Shaping a nanobody against Helicobacter HypA

An aspartate at the end of a helix stood out in this site, a charged residue beside a largely hydrophobic patch. It belonged to our target, the hydrogenase maturation factor HypA from Helicobacter.

The target sequence: MHEYSVVAALLETCMEYLESNNATAVTSIKISIGQRANIDKTLLESAFDVLKADFPQISNAKIDIITKKLMLTCKDCGGEFHNLSNPTYPFCNGKNTQITQGRDILLESLELEIKEKK

The starting nanobody: QVQLVESGGGLVQAGGSLRLSCGASGTTRIFLLRGWYRQASGKQRELVASILISGTASYADSVKGRFTISRDNAKNTVYLQMNSLKPEDTAVYYCKAIEDDGFGVDIYWGQGTQVTVSS

Here is the predicted structure of the unmutated complex.
């Protein structure tokens, strides 16, 4: 996933929230990226700065990007673990595991400016 | 090489309407973002409207409710419908495109089309 496409999708979501909340601006954005999301944080920040210039309601927003660890969950017992090099759950030795966190990009929070009076 | 060509400018009386078009050649890719900017004599170039590949649009406060941006991805063309025109809308209108080329973005500008609104 290219960082510019990620930011474009973020801007679209911001505009949807602005409209649905009758808001005038986005002031703060928090997103999380997983360790395995294949996203460069620095490039993502740069892409946001470039693209937000064409969106007056978002152009003054701050973006906060946090990183989340990879997490696997054993389907056999429900245990959670972080071992990137061995997908076997160490408590039950189960091999029926799946990644449940750390592959995604998520919008964590959005702060909006609401027009007080018209 | 990518080229943007605006059309549809001209002279119109206040209260009138114009529709600007901007075609693109030299690429088969769909642009991530299209936009319209304008520059009045002696002023800085300012954003008028922008639209993402998804169709999500944004407008400057000065044109909201009067202007509508739209895009036809199949024709690689962006439009600006300008209604209820005012003399302060007089400017050279430039179209903008942002292309994601896999290594970064490329930003393209047209050469501009004059819009003159008489009172």
């Amino acid at each position: 996933m290219h960082e510019y496409s990620v930011v474009a999708a973020l801007l679209e979501t911001c505009m949807e929230y602005l409209e649905s909340n009758n808001a005038t601006a986005v002031t703060s954005i928090k997103i999380s990226i997983g360790q395995r999301a294949n996203i460069d944080k620095t490039l993502l920040e740069s892409a946001f700065d470039v693209l937000k210039a064409d969106f007056p309601q978002i152009s003054n927003a701050k973006i906060d990007i946090i990183t989340k660890k990879l997490m696997l969950t054993c389907k056999d017992c429900g245990g959670e673990f972080h071992n990137l090099s061995n997908p076997t759950y160490p408590f039950c030795n189960g091999k029926n595991t799946q990644i449940t966190q750390g592959r995604d990009i998520l919008l964590e929070s959005l702060e909006l400016e609401i027009k007080e009076k018209k | 090489q990518v080229q943007l060509v605006e059309s549809g400018g001209g002279l119109v009386q206040a209260g009138g309407s114009l529709r600007l078009s901007c075609g693109a050649s030299g690429t088969t890719r769909i642009f991530l973002l299209r936009g319209w900017y304008r520059q009045a004599s002696g002023k800085q170039r300012e954003l008028v409207a922008s639209i993402l590949i998804s169709g999500t649009a944004s407008y400057a406060d000065s044109v909201k409710g009067r202007f509508t941006i739209s895009r036809d991805n199949a024709k690689n063309t962006v439009y600006l419908q300008m209604n209820s025109l005012k003399p302060e809308d007089t400017a050279v209108y430039y179209c903008k495109a942002i292309e994601d080329d896999g290594f970064g973005v490329d930003i393209y500008w047209g050469q501009g089309t004059q819009v003159t609104v008489s009172s």

Every structure and verdict here reflects how a prediction model saw the interface, and none was measured in a laboratory. Numbering runs sequentially along each chain, without an antibody scheme.

That aspartate was HypA's Asp54. It formed a salt bridge with the nanobody's Lys96 and hydrogen bonds with its Tyr37 and Ser50. Nearby, the binder's loops covered the target's Tyr4, Leu51 and Phe55 and reached its Glu12. Each mutant was made from, and compared with, the best design so far, which I'll call the reference.

1. The first mutant had asparagine in place of Leu33 in CDR1, histidine in place of Leu52 in CDR2 and asparagine in place of Ile98 in CDR3. It was a far poorer predicted binder. The original side chains had lain against the target's Leu51 and Phe55, among others, and the mutant could not be placed reliably. Polar groups probably suited that greasy surface badly.

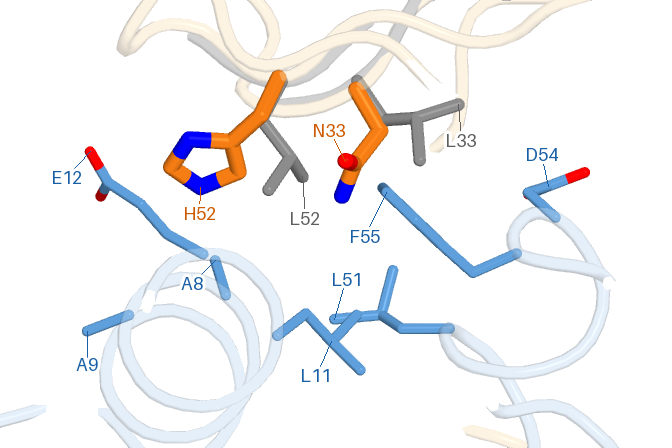
Histidine in place of Leu52 and asparagine in place of Leu33 are laid onto the reference pose, with old side chains gray, new ones orange, and target residues including Glu12, Asp54 and Phe55 blue. Throughout, dashed lines are the polar contacts of just the one model drawn; the text follows the consensus of the predictions, so the two can differ.

2. Next came threonine in place of Ser58 and glutamine in place of Tyr59 in CDR2, with serine in place of Gly102 in CDR3. This came out behind in the prediction. Threonine kept serine's contacts with HypA's Phe55 and Gln57, and the binder's Asp100 gained packing against the target's Tyr4. Glutamine lost only tyrosine's faint touch on the target's Pro56 and Gln57, so the contacts hardly explained the decline.

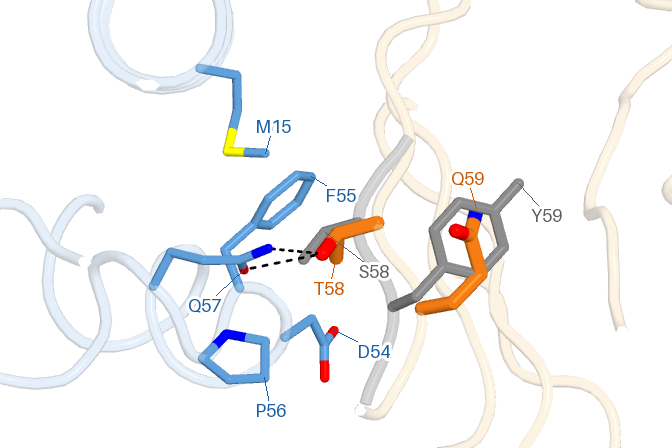
Threonine in place of Ser58 and glutamine in place of Tyr59 appear with HypA's Phe55, Pro56 and Gln57.

3. Isoleucine in place of Leu32 in CDR1, alanine in place of Ser58 and serine in place of Val105 in CDR3 were predicted to weaken binding greatly. The binder's Leu32 and Val105 had both leaned on HypA's Tyr4, and no dependable arrangement remained. Reshaping one partner of that ring while making the other polar may have undermined the packing.

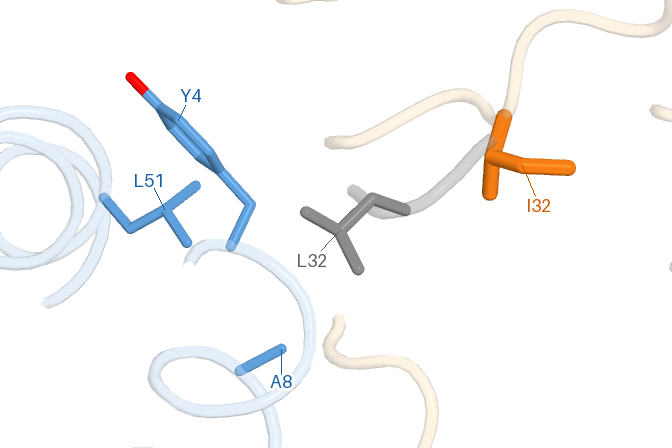
Isoleucine in place of Leu32 is overlaid on the reference pose beside HypA's Tyr4, Ala8 and Leu51.

4. With aspartate in place of both Ser50 and Ser58 in CDR2, and proline in place of Ile98, the nanobody came out far behind in the prediction. Its Ser50 had hydrogen-bonded to the backbone of HypA's Asp54, and now the whole binding mode was uncertain. New negative charges near that aspartate plausibly repelled it, although proline could also have distorted CDR3.

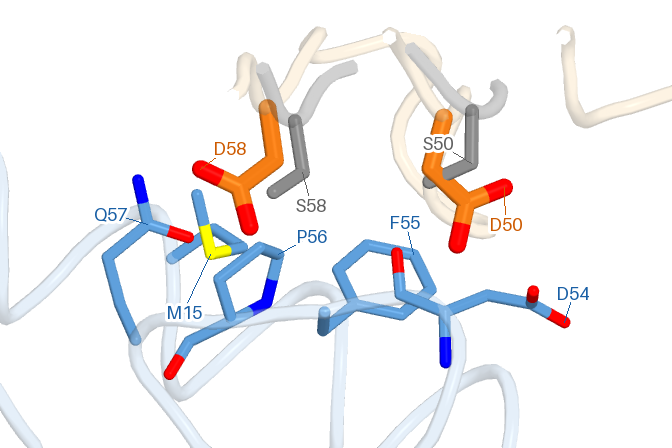
Aspartates in place of Ser50 and Ser58 are set on the reference pose near HypA's Asp54, Phe55 and Gln57.

5. Tyrosine in place of Leu33 and lysine in place of Ser50 were expected to reduce affinity sharply. Both original residues had sat against the target's Asp54, and the mutant found no convincing fit. Lysine might seem a natural partner for an aspartate, but the binder's Lys96 already filled that role, and there was probably little room for larger side chains.

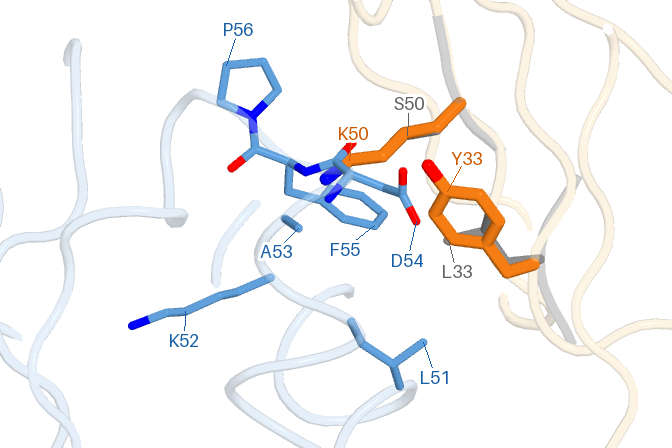
Tyrosine in place of Leu33 and lysine in place of Ser50 are superimposed on the reference pose near HypA's Leu51, Asp54 and Phe55.

6. Another mutant carried tyrosine in place of Leu32 and isoleucine in place of Val105. It was a much poorer predicted binder. Leucine had fitted against HypA's Tyr4 and Leu51, with valine also on Tyr4. The new complex was too uncertain to read, but both substitutions added bulk, which suggested crowding around the target's ring.

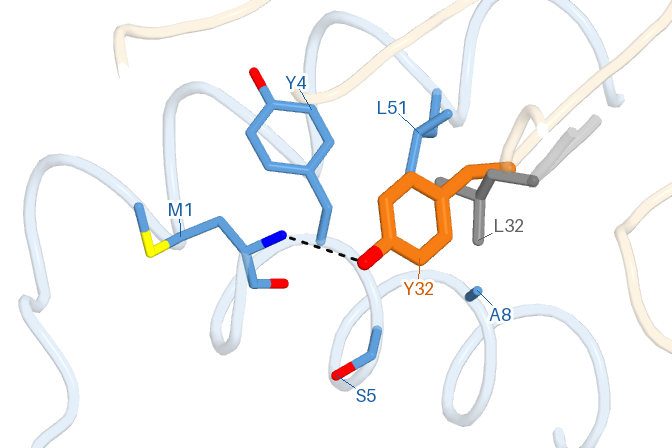
Tyrosine in place of Leu32 is shown with HypA's Tyr4, Ala8 and Leu51.

7. Alanine in place of both Ser58 and Val105 was predicted to strengthen binding, and this mutant became the reference. The binder's Ala58 gave up a hydrogen bond to HypA's Gln57 but stayed against Phe55. Its Ala105 still met the target's Tyr4, now joined by its Asp100. Small nonpolar groups apparently sufficed beside these rings, though neither substitution could be credited alone.

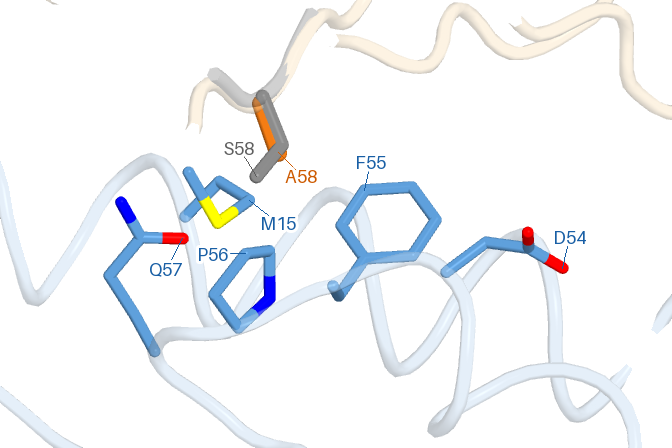
Alanine in place of Ser58 appears beside HypA's Phe55 and Gln57.

8. Asparagine in place of Ala58, with valine in place of both Ala105 and Ile107 in CDR3, came out far behind in the prediction. Asparagine added hydrogen bonds to HypA's Gln57 and Asp54 backbone, and the binder's Val105 reached the target's Val50. However, the binder's Leu33 and Lys96 lost their packing on HypA's Phe55 and Asp54, respectively. The new contacts may have come at the expense of the central fit.

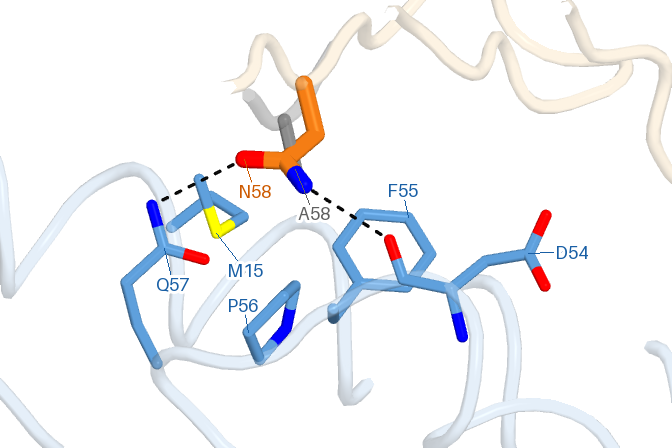
Asparagine in place of Ala58 is drawn with HypA's Asp54, Phe55 and Gln57.

9. Methionine in place of Leu32, glutamate in place of Leu52 and tryptophan in place of Gly104 in CDR3 made a far poorer predicted binder. No trustworthy complex emerged. The binder's Leu52 had rested on HypA's Glu12 and Phe55, so glutamate there would have faced a like charge and a hydrophobic ring. Tryptophan may also have been too large near the target's Tyr4.

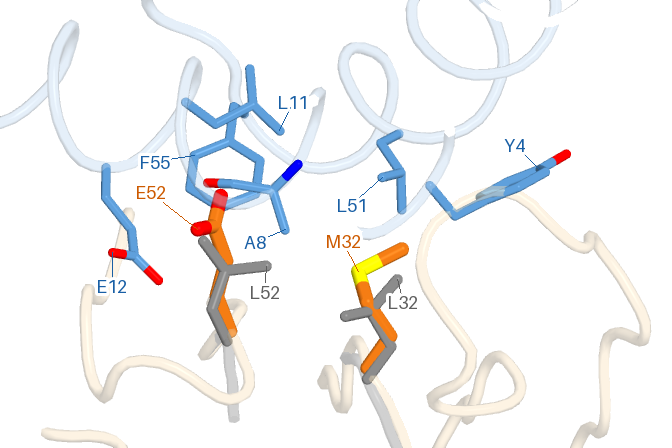
Glutamate in place of Leu52 and methionine in place of Leu32 are laid onto the reference pose near HypA's Tyr4, Glu12 and Phe55.

10. Methionine in place of Arg34 in CDR1 came with arginine in place of Gly102 and tyrosine in place of Phe103 in CDR3. Together they were expected to enhance affinity, and all were carried forward. Before and after, position 34 had no lasting contact with HypA, while the other two only grazed its Met1. The contacts did not explain this gain.

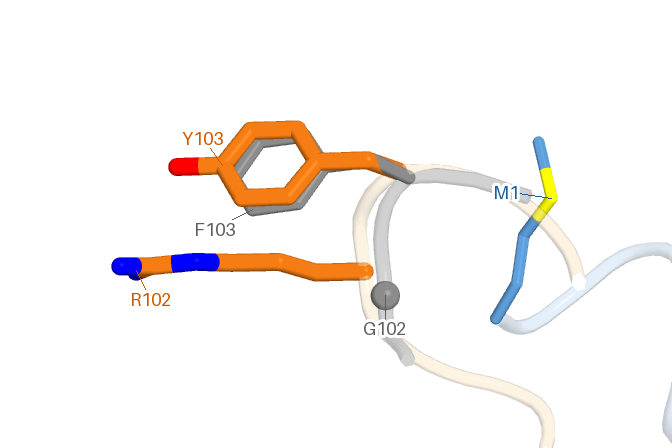
Tyrosine in place of Phe103 and arginine in place of Gly102 appear with HypA's Met1.

11. Serine in place of Ala58, phenylalanine in place of Tyr103 and proline in place of Asp106 in CDR3 were predicted to weaken binding severely. The binder's Ala58 had touched HypA's Phe55, but the mutant's position was unresolved. Two substitutions merely restored earlier residues, which cast suspicion on proline. Although Asp106 had made no steady contact, a rigid residue there could have bent the loop.

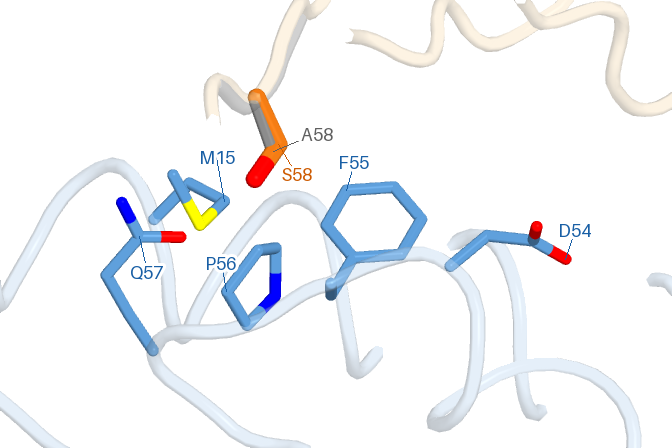
Serine in place of Ala58 is overlaid on the reference pose beside HypA's Phe55 and Gln57.

12. The next mutant combined glycine in place of Leu32, arginine in place of Tyr59 and tyrosine in place of Ile98. It came out far behind in the prediction. Glycine abandoned HypA's Tyr4 and Leu51, arginine lost a backbone hydrogen bond to its Gln57, and the binder's Ala105 slipped off the target's Tyr4. The new tyrosine met HypA's Val50, apparently too little compensation.

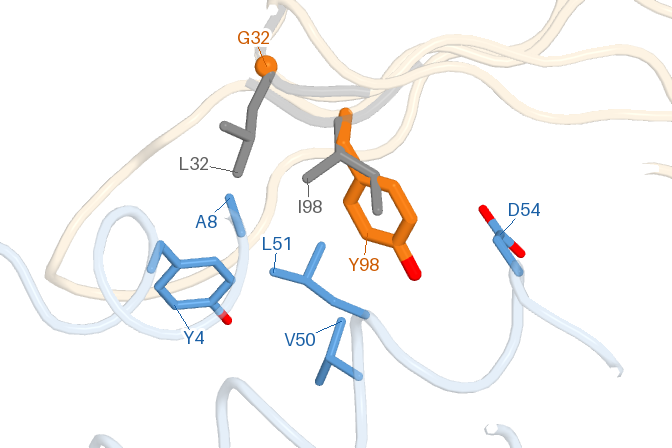
Tyrosine in place of Ile98 and glycine in place of Leu32 are shown with HypA's Tyr4, Val50 and Leu51.

13. Lysine in place of the binder's Ser54 in CDR2 and serine in place of Asp100 in CDR3 left predicted binding about level, so the reference stayed. Lysine traded a hydrogen bond with HypA's Glu12 for packing, without forming a salt bridge. Serine preserved aspartate's contacts with the target's Met1 backbone and Tyr4, suggesting that these did not require a charge.

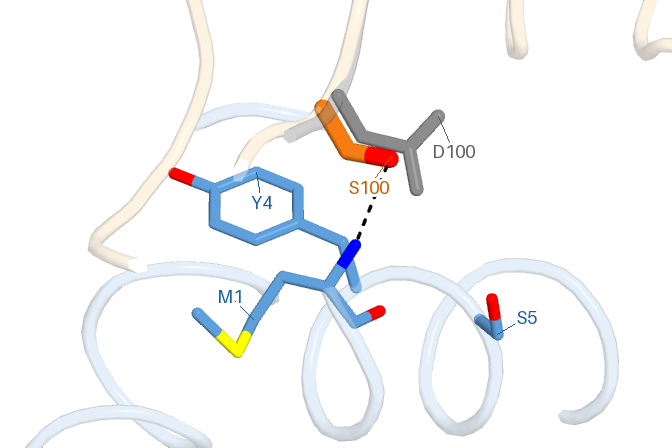
Serine in place of Asp100 appears with HypA's Met1, Tyr4 and Ser5.

14. Serine in place of Leu32, methionine in place of Ala58 and alanine in place of Asp100 were expected to reduce affinity greatly. The nanobody no longer settled convincingly on HypA. Possible causes included less hydrophobic cover for the target's Tyr4 and Leu51, extra bulk against its Phe55, and loss of the hydrogen bond to its Met1.

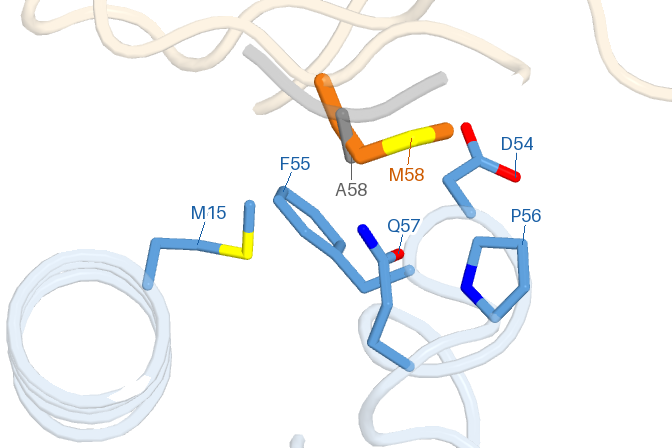
Methionine in place of Ala58 is drawn near HypA's Met15, Phe55 and Gln57.

15. With asparagine in place of Ser54 and valine in place of Gly104, the nanobody was a much poorer predicted binder. Asparagine still hydrogen-bonded to HypA's Glu12, valine brushed its Tyr4, and packing even grew elsewhere. The contacts offered no clear reason, though CDR3 may have needed glycine's backbone freedom.

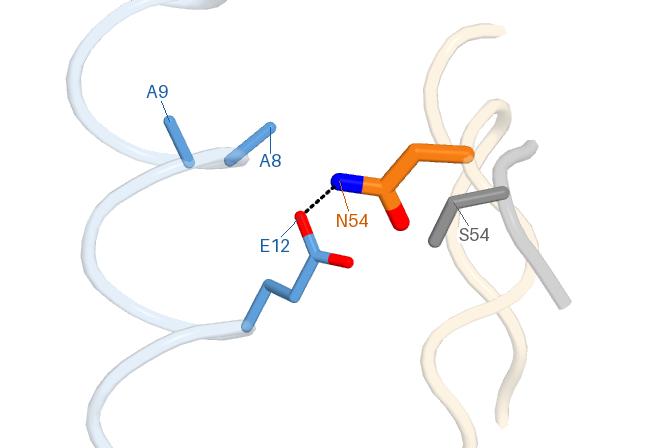
Asparagine in place of Ser54 appears beside HypA's Ala8, Ala9 and Glu12.

16. Serine in place of Ile30 in CDR1, arginine in place of Ser54 and leucine in place of Ile98 came out ahead in the prediction, giving a new reference. Arginine formed a salt bridge with HypA's Glu12, which lysine had not done. Leucine settled against the target's Leu51, which isoleucine had only skimmed in the previous reference, and the binder's Leu33 joined it. Position 30 stayed off the interface. Charge pairing and closer packing could both have helped.

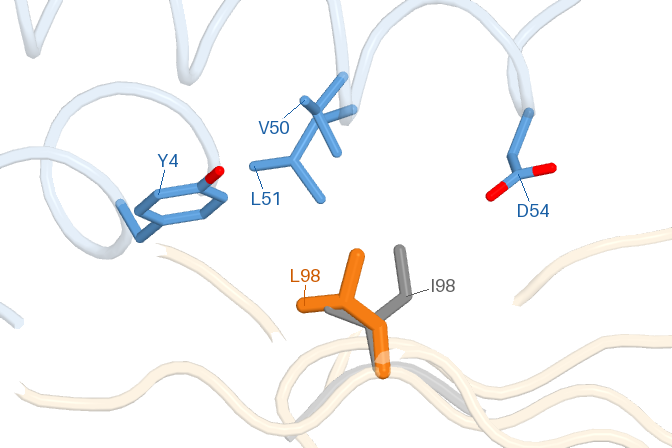
Leucine in place of Ile98 is shown with HypA's Val50, Leu51 and Asp54.

17. Valine in place of Leu52, leucine in place of Tyr59 and methionine in place of Leu98 were predicted to weaken binding. Valine kept contact with HypA's Phe55 but exchanged its Ala8 for Glu12. The other two positions held their contacts, while the binder's Leu33 lost the target's Leu51. Looser hydrophobic packing perhaps outweighed a new hydrogen bond from the binder's Thr56 to HypA's Glu12.

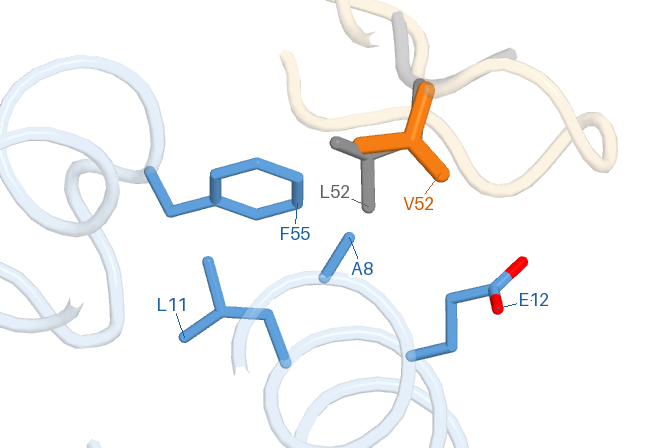
Valine in place of Leu52 is drawn with HypA's Ala8, Glu12 and Phe55.

18. Asparagine in place of Ser50, proline in place of Tyr59 and serine in place of Gly104 came out far behind in the prediction. Asparagine kept the bond to HypA's Asp54 backbone, but proline, which has no backbone amide hydrogen, lost the bond to its Gln57. The binder's Leu32 and Leu33 both left the target's Leu51, and new contacts elsewhere suggested that the interface had shifted.

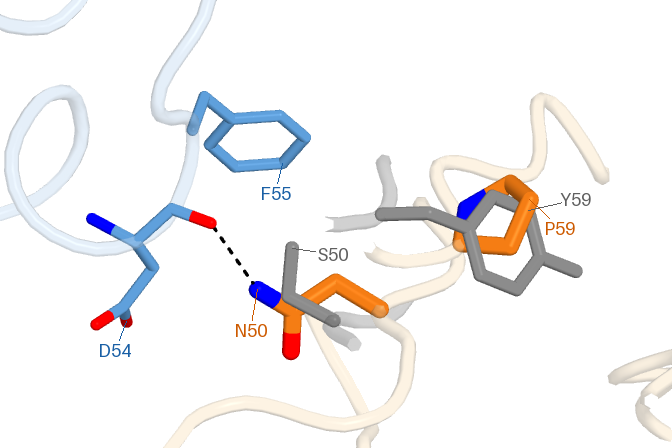
Asparagine in place of Ser50 and proline in place of Tyr59 appear with HypA's Asp54 and Phe55.

The best design overall was mutant 16, which also inherited the substitutions of mutants 7 and 10. It was a far better predicted binder than the starting nanobody, with a confidently modelled interface.

Its sequence: QVQLVESGGGLVQAGGSLRLSCGASGTTRSFLLMGWYRQASGKQRELVASILIRGTAAYADSVKGRFTISRDNAKNTVYLQMNSLKPEDTAVYYCKALEDDRYGADIYWGQGTQVTVSS

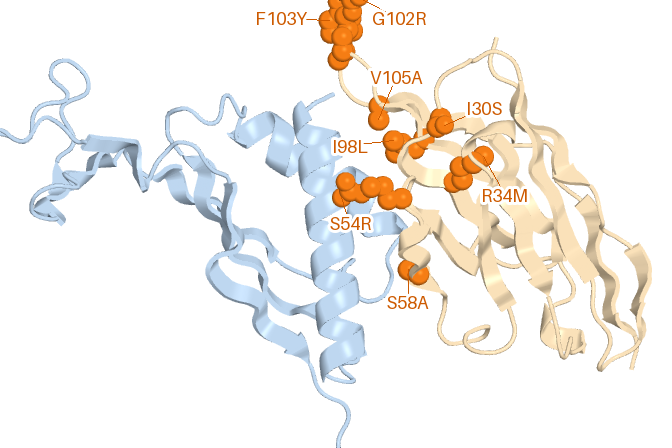
The whole final complex shows HypA in pale blue and the nanobody in pale orange, with side chains that differ from the start as orange spheres.

So what did this target want? The predictions favored keeping HypA's Asp54 enclosed by the binder's Lys96, a small Ser50, and the framework residues Tyr37 and Leu47. They favored leucines at binder positions 32, 33, 52 and 98 to cover the target's Tyr4, Ala8, Leu51 and Phe55, with alanines at 58 and 105 beside the aromatic rings. At the edges, the preferred design paired its Arg54 with HypA's Glu12, and hydrogen-bonded through its Tyr59 and Asp100 to the target's Gln57 and Met1.

The predictions went against mutants that put acids near the target's Asp54 or Glu12, made the hydrophobic contacts polar, added bulk at binder positions 32, 50 or 58, introduced prolines into the loops, or replaced the binder's Gly104. Because the substitutions always came in groups, each of these preferences remained an inference from the combinations tried.